# Designing a nanobody against an ABM domain-containing protein

The target is an ABM domain-containing protein from Gimesia aquarii.

Target sequence: MIMSEKVIVEWAPFTLAEGISEPALLKASEALQEGFLRKQKGFLRRDLLKREGRQWVDVIHWASNEDASSAMQAVNESTSCQAYFQLMENIEAAEGDMVHFTKVRSWE

Starting nanobody, numbered sequentially along its chain: QVQLQESGGGLVQPGGSLRLSCAASGSISSFKALGWYRQPPGKQREWVATILSDGSTEYADSVKGRFAISRDNAKNTVYLQMNDLKPEDTAVYYCNALRGFKHSWGQGTQVTVSS

In silico complex, binder last:
């Protein structure tokens, strides 16, 4: 058993804007992954999850809270981040619904 | 707080063209993403097109190949060239600017495509 203290899991729900197809979202998501997230210090893993309707969740694992916080400050200078955010219906609500968890334990 | 004002809407026949303009009260160079949305009669607002500060563009499938978004930073204006217009394109068109997590919207301009 490996205990992974200090790994931070970002839970980022959002509503996809009306008129955006899933392929369009995935294209912007690939650009976000390659143009921004992969380059961020402490980025570990990302999953994009889908619910009913236009409800989605980005789940991102960070090596530390400082790394997650630094990435959030950097989004304004990233074209791929802004392109991705443009596809969201209500970014203010998405920001307010974002939460962080400390990963206490994982099993494989 | 940036103010956005759309213009160039009107009545046009199917197959026709219109160019929409969106004038900003301040510099658009500070916005990483600018876009157009539309609200068809009785429907929810839907995304149409986005242009980024690096000039890259994306379009909704329904308008791809017919519409072209562009920006002129010197004039603080974003444009939507709409070609081969169809009755389905009838809507109020809104300009949008995104800075961080906050959308700024214009008041809209009506486009009606009718024979």

All structures and effects on binding come from comparing computed models, not from measurements.

## G to I at position 35

Q: What would you expect G to I at position 35, in CDR1, to do to binding?

A: Probably weaken it. G35 only grazes target Q86, and with isoleucine the model cannot place the binder confidently. There may be no room for a branched side chain. The starting design remains the template, the best design so far, on which each variant is built.

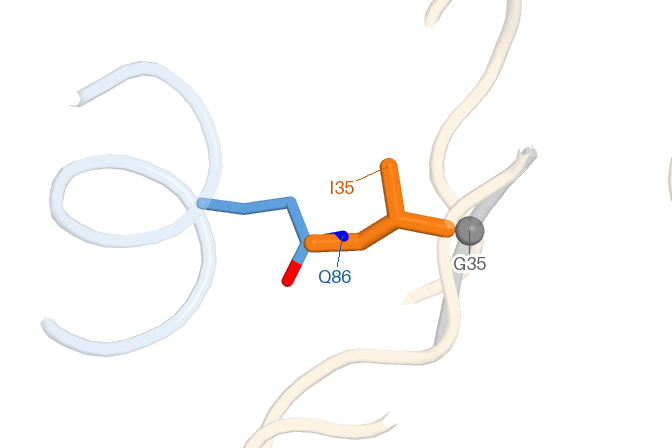
G to I at position 35 beside target Q86, overlaid on the template's pose, with the old side chain gray, the new one orange and target residues blue. Only one of the repeated predictions is pictured each time, with dashes for its possible hydrogen bonds; the text counts only contacts that most of the models share.

## G to Y at position 100

Q: Tighter or looser binding after G to Y at position 100, in CDR3?

A: Looser, the model predicts. The backbone of G100 hydrogen-bonds to target N76, while the tyrosine variant has no reliable docking. The loop may need glycine's flexibility or small size.

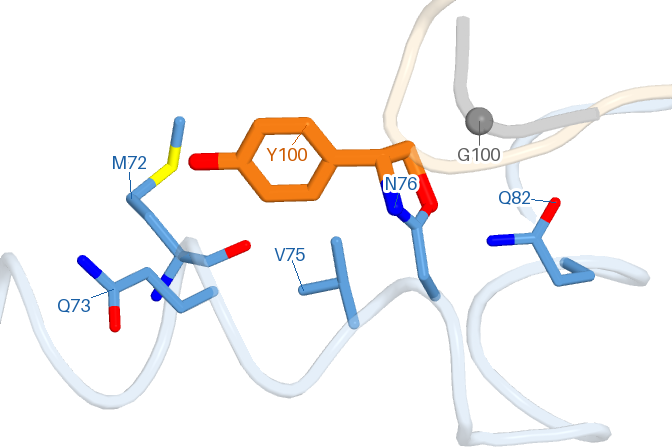
G to Y at position 100, with target M72, V75, N76 and Q82.

## L to V at position 98

Q: Could you tell me whether L to V at position 98, in CDR3, improves affinity?

A: No, predicted affinity is steady. L98 rests against target F85, Q86 and I91. The shorter valine lets go of F85, but new contacts may compensate, including a hydrogen bond from binder H103 to the target's M88 backbone. The template keeps leucine.

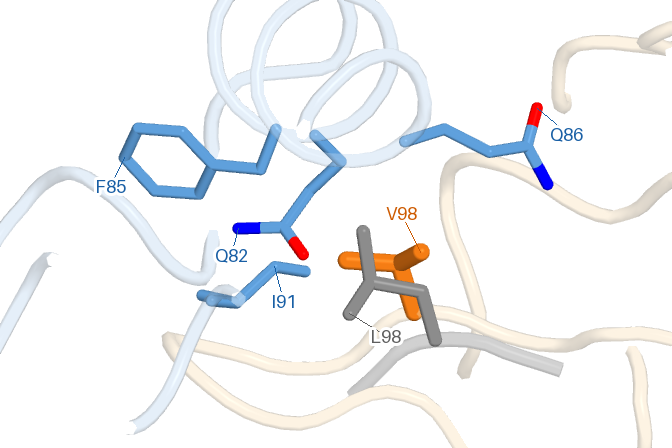
L to V at position 98, with target Q82, F85, Q86 and I91.

## F to H at position 101

Q: What happens to binding when CDR3 carries F to H at position 101?

A: It probably deteriorates. F101 nestles among target M72, V75, F85, I91 and E95, and histidine leaves the complex uncertain. A smaller, polar ring likely suits this mostly hydrophobic patch poorly.

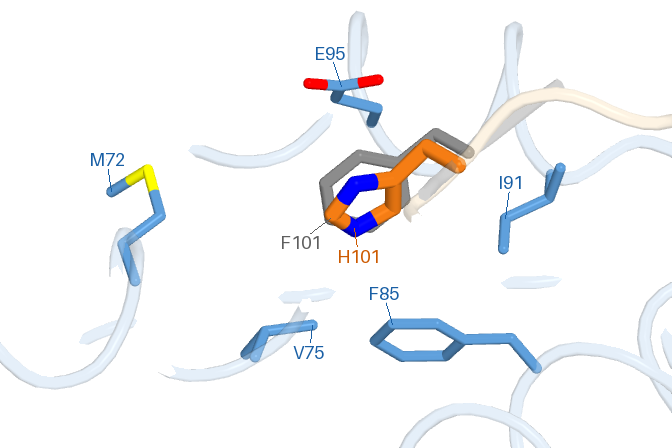
F to H at position 101, with target M72, V75, F85, I91 and E95.

## N to Y at position 96

Q: Does N to Y at position 96, in CDR3, raise, lower or preserve binding?

A: It lowers it, by prediction. N96 hydrogen-bonds to target Q86, whereas tyrosine yields no dependable binding geometry. Its ring probably cannot reproduce the compact amide's bond.

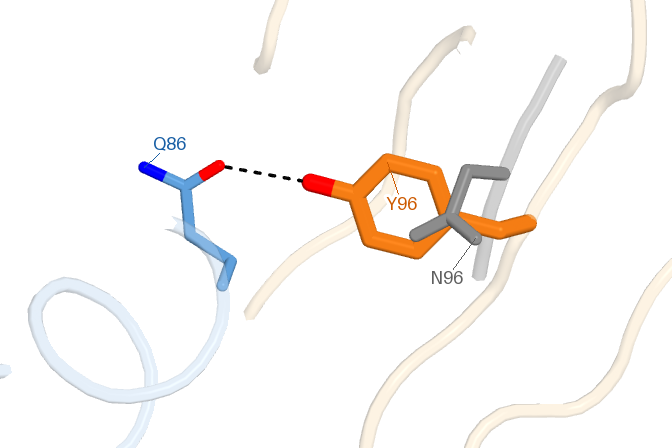
N to Y at position 96, with target Q86.

## L to R at position 52

Q: If we swap in L to R at position 52, in CDR2, does the binder hold on any differently?

A: Yes, it is predicted to hold on less well. L52 lies against target T79 and A83, and the arginine variant finds no convincing fit. These small helix residues seem to suit a modest hydrophobic partner better than a long, charged one.

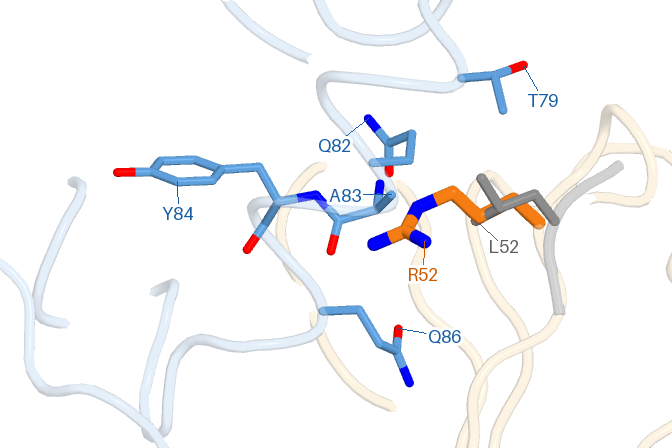
L to R at position 52, overlaid on the template's pose, with target T79, Q82, A83 and Q86.

## L to F at position 98

Q: How would you expect L to F at position 98 to affect binding strength?

A: It probably weakens it. Leucine fits against target F85, Q86 and I91, but phenylalanine leaves the binder's placement in doubt. Since valine is tolerated, the rigid ring's bulk is the likely obstacle.

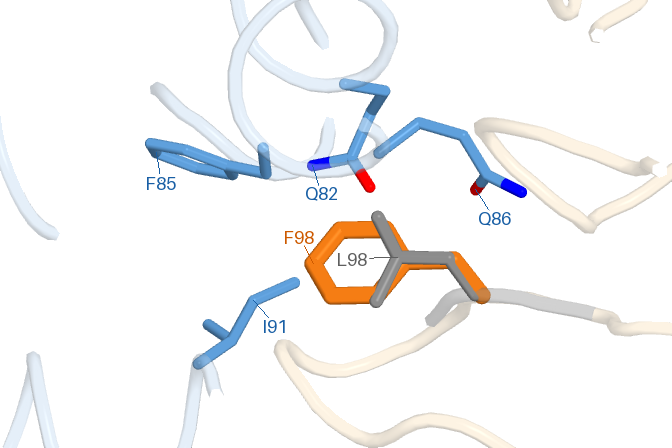
L to F at position 98, overlaid on the template's pose, with target Q82, F85, Q86 and I91.

## L to A at position 98

Q: Tighter or looser binding after L to A at position 98?

A: Neither, really, in the model. Alanine gives up leucine's packing and only brushes target Q82 and Q86. Binder W47 and G100 lose backbone hydrogen bonds, while binder R99 gains a salt bridge to target E77. Leucine's hydrophobic bulk appears dispensable, though the template retains it.

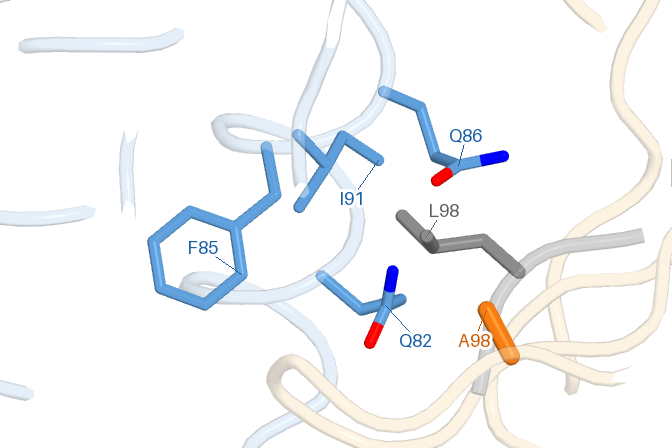
L to A at position 98, with target Q82, F85, Q86 and I91.

## F to I at position 31

Q: Does F to I at position 31, in CDR1, improve affinity?

A: No, computed affinity is about the same. Neither residue touches the target consistently, which may be why the change matters little, even though binder L98 slips away from target I91. The template stands.

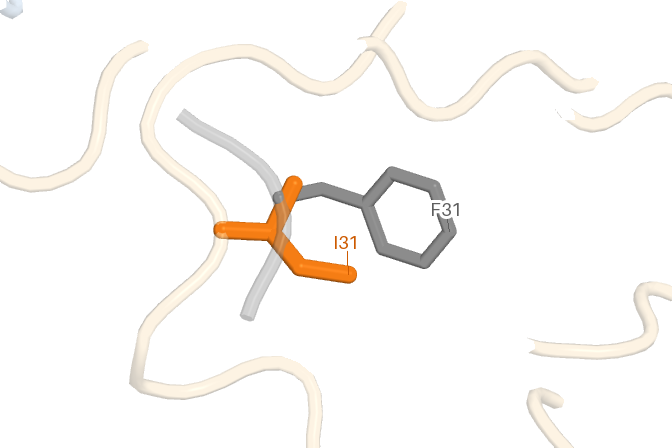
F to I at position 31, with no target residue near enough to show.

## K to N at position 102

Q: What happens to binding with K to N at position 102, in CDR3?

A: It probably deteriorates. K102 forms a salt bridge with target E92, and the asparagine variant cannot be docked with confidence. A short, neutral amide likely offers this acidic neighbour too little.

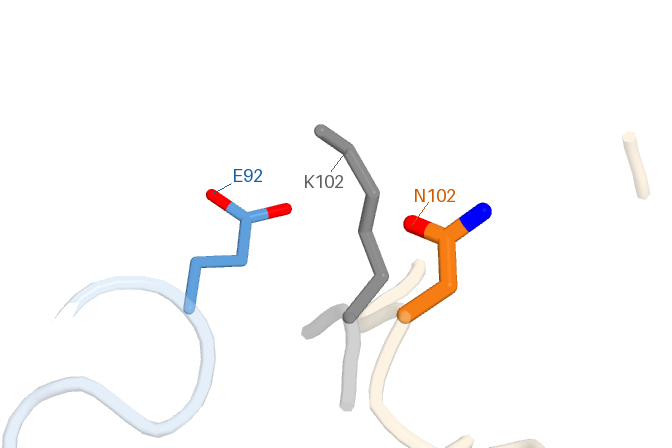
K to N at position 102, with target E92.

## H to R at position 103

Q: Indicate whether H to R at position 103, in CDR3, raises, lowers or preserves binding.

A: It raises predicted binding greatly. H103 leans on target I91, whereas arginine hydrogen-bonds to the backbone of target F85 and M88. Its reach and hydrogen-bond donors plausibly suit carbonyls exposed where the helix ends. Binder Y37 also gains contact with target A17 and a bond to the M88 backbone, although binder L98 leaves I91. This variant becomes the template.

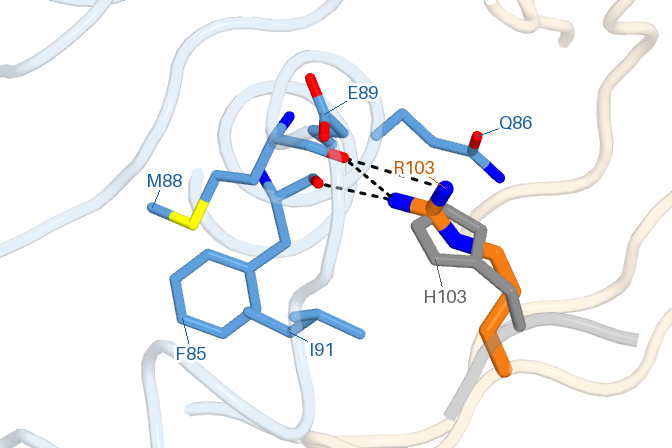
H to R at position 103, with target F85, Q86, M88 and I91.

## T to I at position 50

Q: With T to I at position 50, in CDR2, does the binder hold on any differently?

A: Not really; the prediction is much as before. Threonine touches target Q86, and isoleucine reaches target A83 as well. The extra hydrophobic contact brings no clear benefit, so T50 stays.

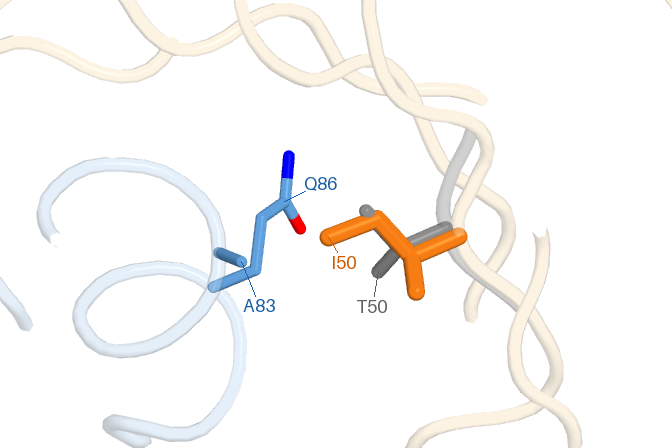
T to I at position 50, with target A83 and Q86.

## R to M at position 103

Q: What would you expect R to M at position 103 to do to binding?

A: Probably weaken it. Methionine settles against target Q86 and I91, but its side chain cannot donate arginine's hydrogen bonds to the F85 and M88 backbone. Binder T50 gains a bond to Q86, and binder Y37 loses target A17. Length alone seems insufficient, and R103 stays.

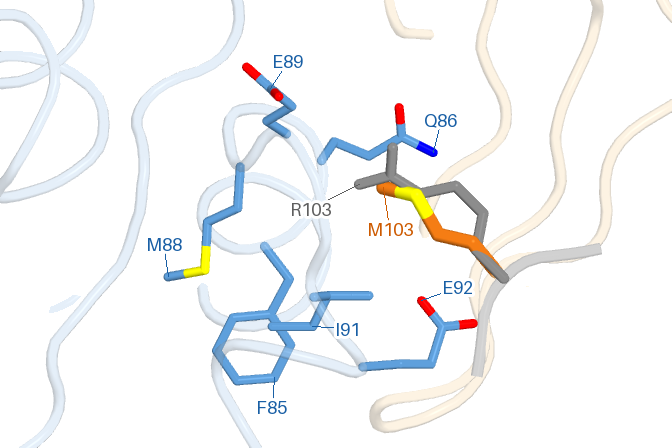
R to M at position 103, with target F85, Q86, M88 and I91.

## E to M at position 58

Q: Tighter or looser binding after E to M at position 58, in CDR2?

A: Tighter, the model predicts. Glutamate's salt bridge to target K27 gives way to methionine packing against target L87, and binder T50 and R103 gain hydrogen bonds to target Q86. An exposed salt bridge competes with water and may be worth less than this hydrophobic contact. The change joins R103 in the template.

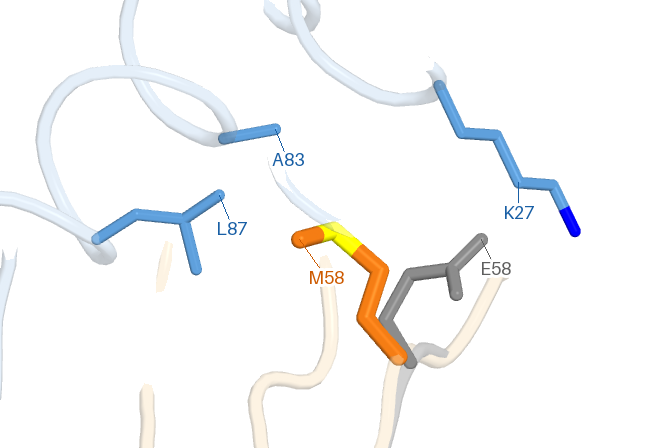
E to M at position 58, with target K27, A83 and L87.

## A to F at position 33

Q: Could you tell me whether A to F at position 33, in CDR1, improves affinity?

A: No, predicted affinity drops sharply. A33 sits against target Q82 and Q86, and with phenylalanine no trustworthy complex emerges. A gap that a methyl group already spans probably cannot take a ring.

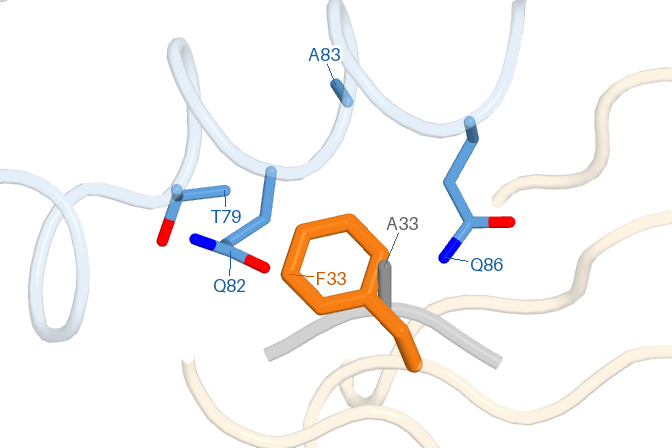
A to F at position 33, with target T79, Q82, A83 and Q86.

## L to N at position 98

Q: What happens to binding when the binder carries L to N at position 98?

A: It probably improves. In this template, leucine contacts target Q82, F85 and Q86. Asparagine hydrogen-bonds to Q86 and the Q82 backbone while touching Q86 and I91, and binder R103 also meets I91. Similar in size to leucine, it seems to satisfy polar groups that valine and alanine cannot. N98 enters the template.

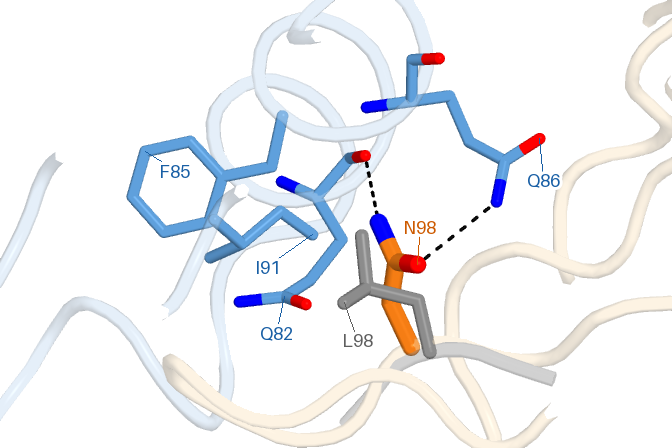
L to N at position 98, with target Q82, F85, Q86 and I91.

## N to S at position 96

Q: Does N to S at position 96 raise, lower or preserve binding?

A: It lowers modelled binding. Serine hardly reaches target Q86, and asparagine's hydrogen bond disappears. Binder Y37 loses its links to target A17 and M88, and binder R103 its bond to the Q86 backbone. With tyrosine also disfavored, asparagine's particular length seems to support the surrounding network, and it stays.

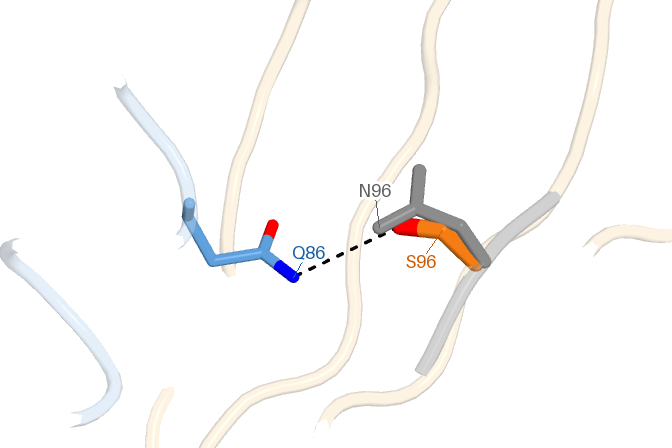
N to S at position 96, with target Q86.

## L to W at position 52

Q: If we swap in L to W at position 52, does the binder hold on any differently?

A: Yes, its predicted hold is far weaker. Tryptophan touches target T79 and A83 just as leucine does. Binder M58 loses its contact with A83, and binder N98 loses packing on target Q86 while gaining a bond to Q82. These shifts hardly explain so large a drop, though crowding would fit both this result and arginine's. L52 stays.

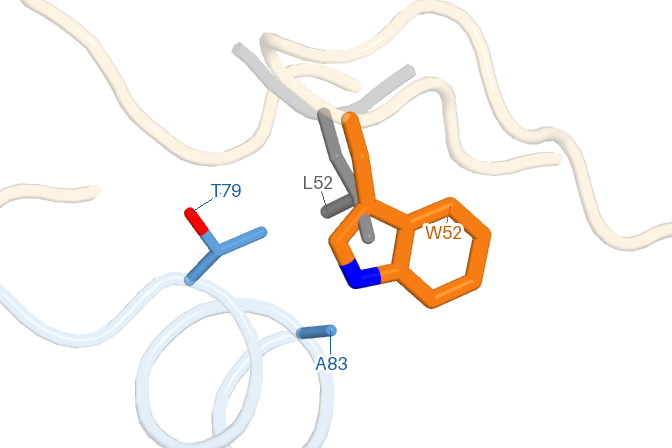
L to W at position 52, with target T79 and A83.

## N to Y at position 98

Q: What would you expect N to Y at position 98 to do to binding strength?

A: Probably weaken it greatly. Asparagine hydrogen-bonds to target Q82 and Q86, while tyrosine leaves the binding arrangement unresolved. As with phenylalanine, an aromatic ring seems too large here. The template keeps N98.

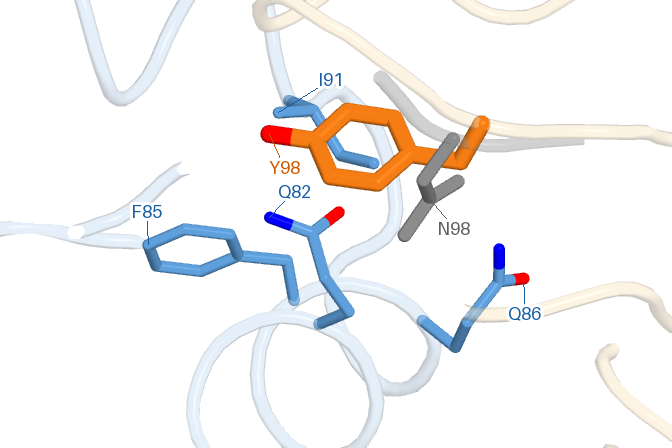
N to Y at position 98, with target Q82, F85, Q86 and I91.

## The resulting design

The best design carries H to R at position 103, E to M at position 58 and L to N at position 98. Its interface is modelled with confidence, and it is predicted to bind far better than the start.

Final sequence: QVQLQESGGGLVQPGGSLRLSCAASGSISSFKALGWYRQPPGKQREWVATILSDGSTMYADSVKGRFAISRDNAKNTVYLQMNDLKPEDTAVYYCNANRGFKRSWGQGTQVTVSS

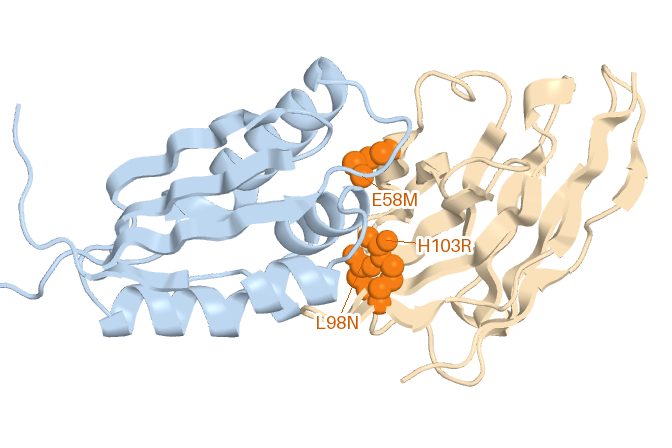
The final complex, with the target pale blue, the binder pale orange and the changed side chains as orange spheres.

## What this target wants from a binder

The predictions favor a hydrogen-bond network centered on target Q86. Binder T50, N96 and N98 bond to this residue, while Y37 and R103 reach its backbone and that of M88. Asparagine is preferred at 96 and 98, and arginine at 103.

Around that network, they favor hydrophobic side chains of fitting size: F101 in the patch around target M72, V75, F85 and I91, L52 against target T79 and A83, and M58, which ends up beside A83. Binder W47 lies on target I20 and L87, and binder K32 pairs with target E77, though neither is varied here. Lysine is preferred to asparagine at 102, although its salt bridge is absent from the final model.

The models argue for keeping A33, G35 and G100 small, and for avoiding aromatic rings at 96 and 98, larger residues at 52, serine at 96, histidine at 101 and methionine at 103. Isoleucine at 31 or 50 makes little predicted difference.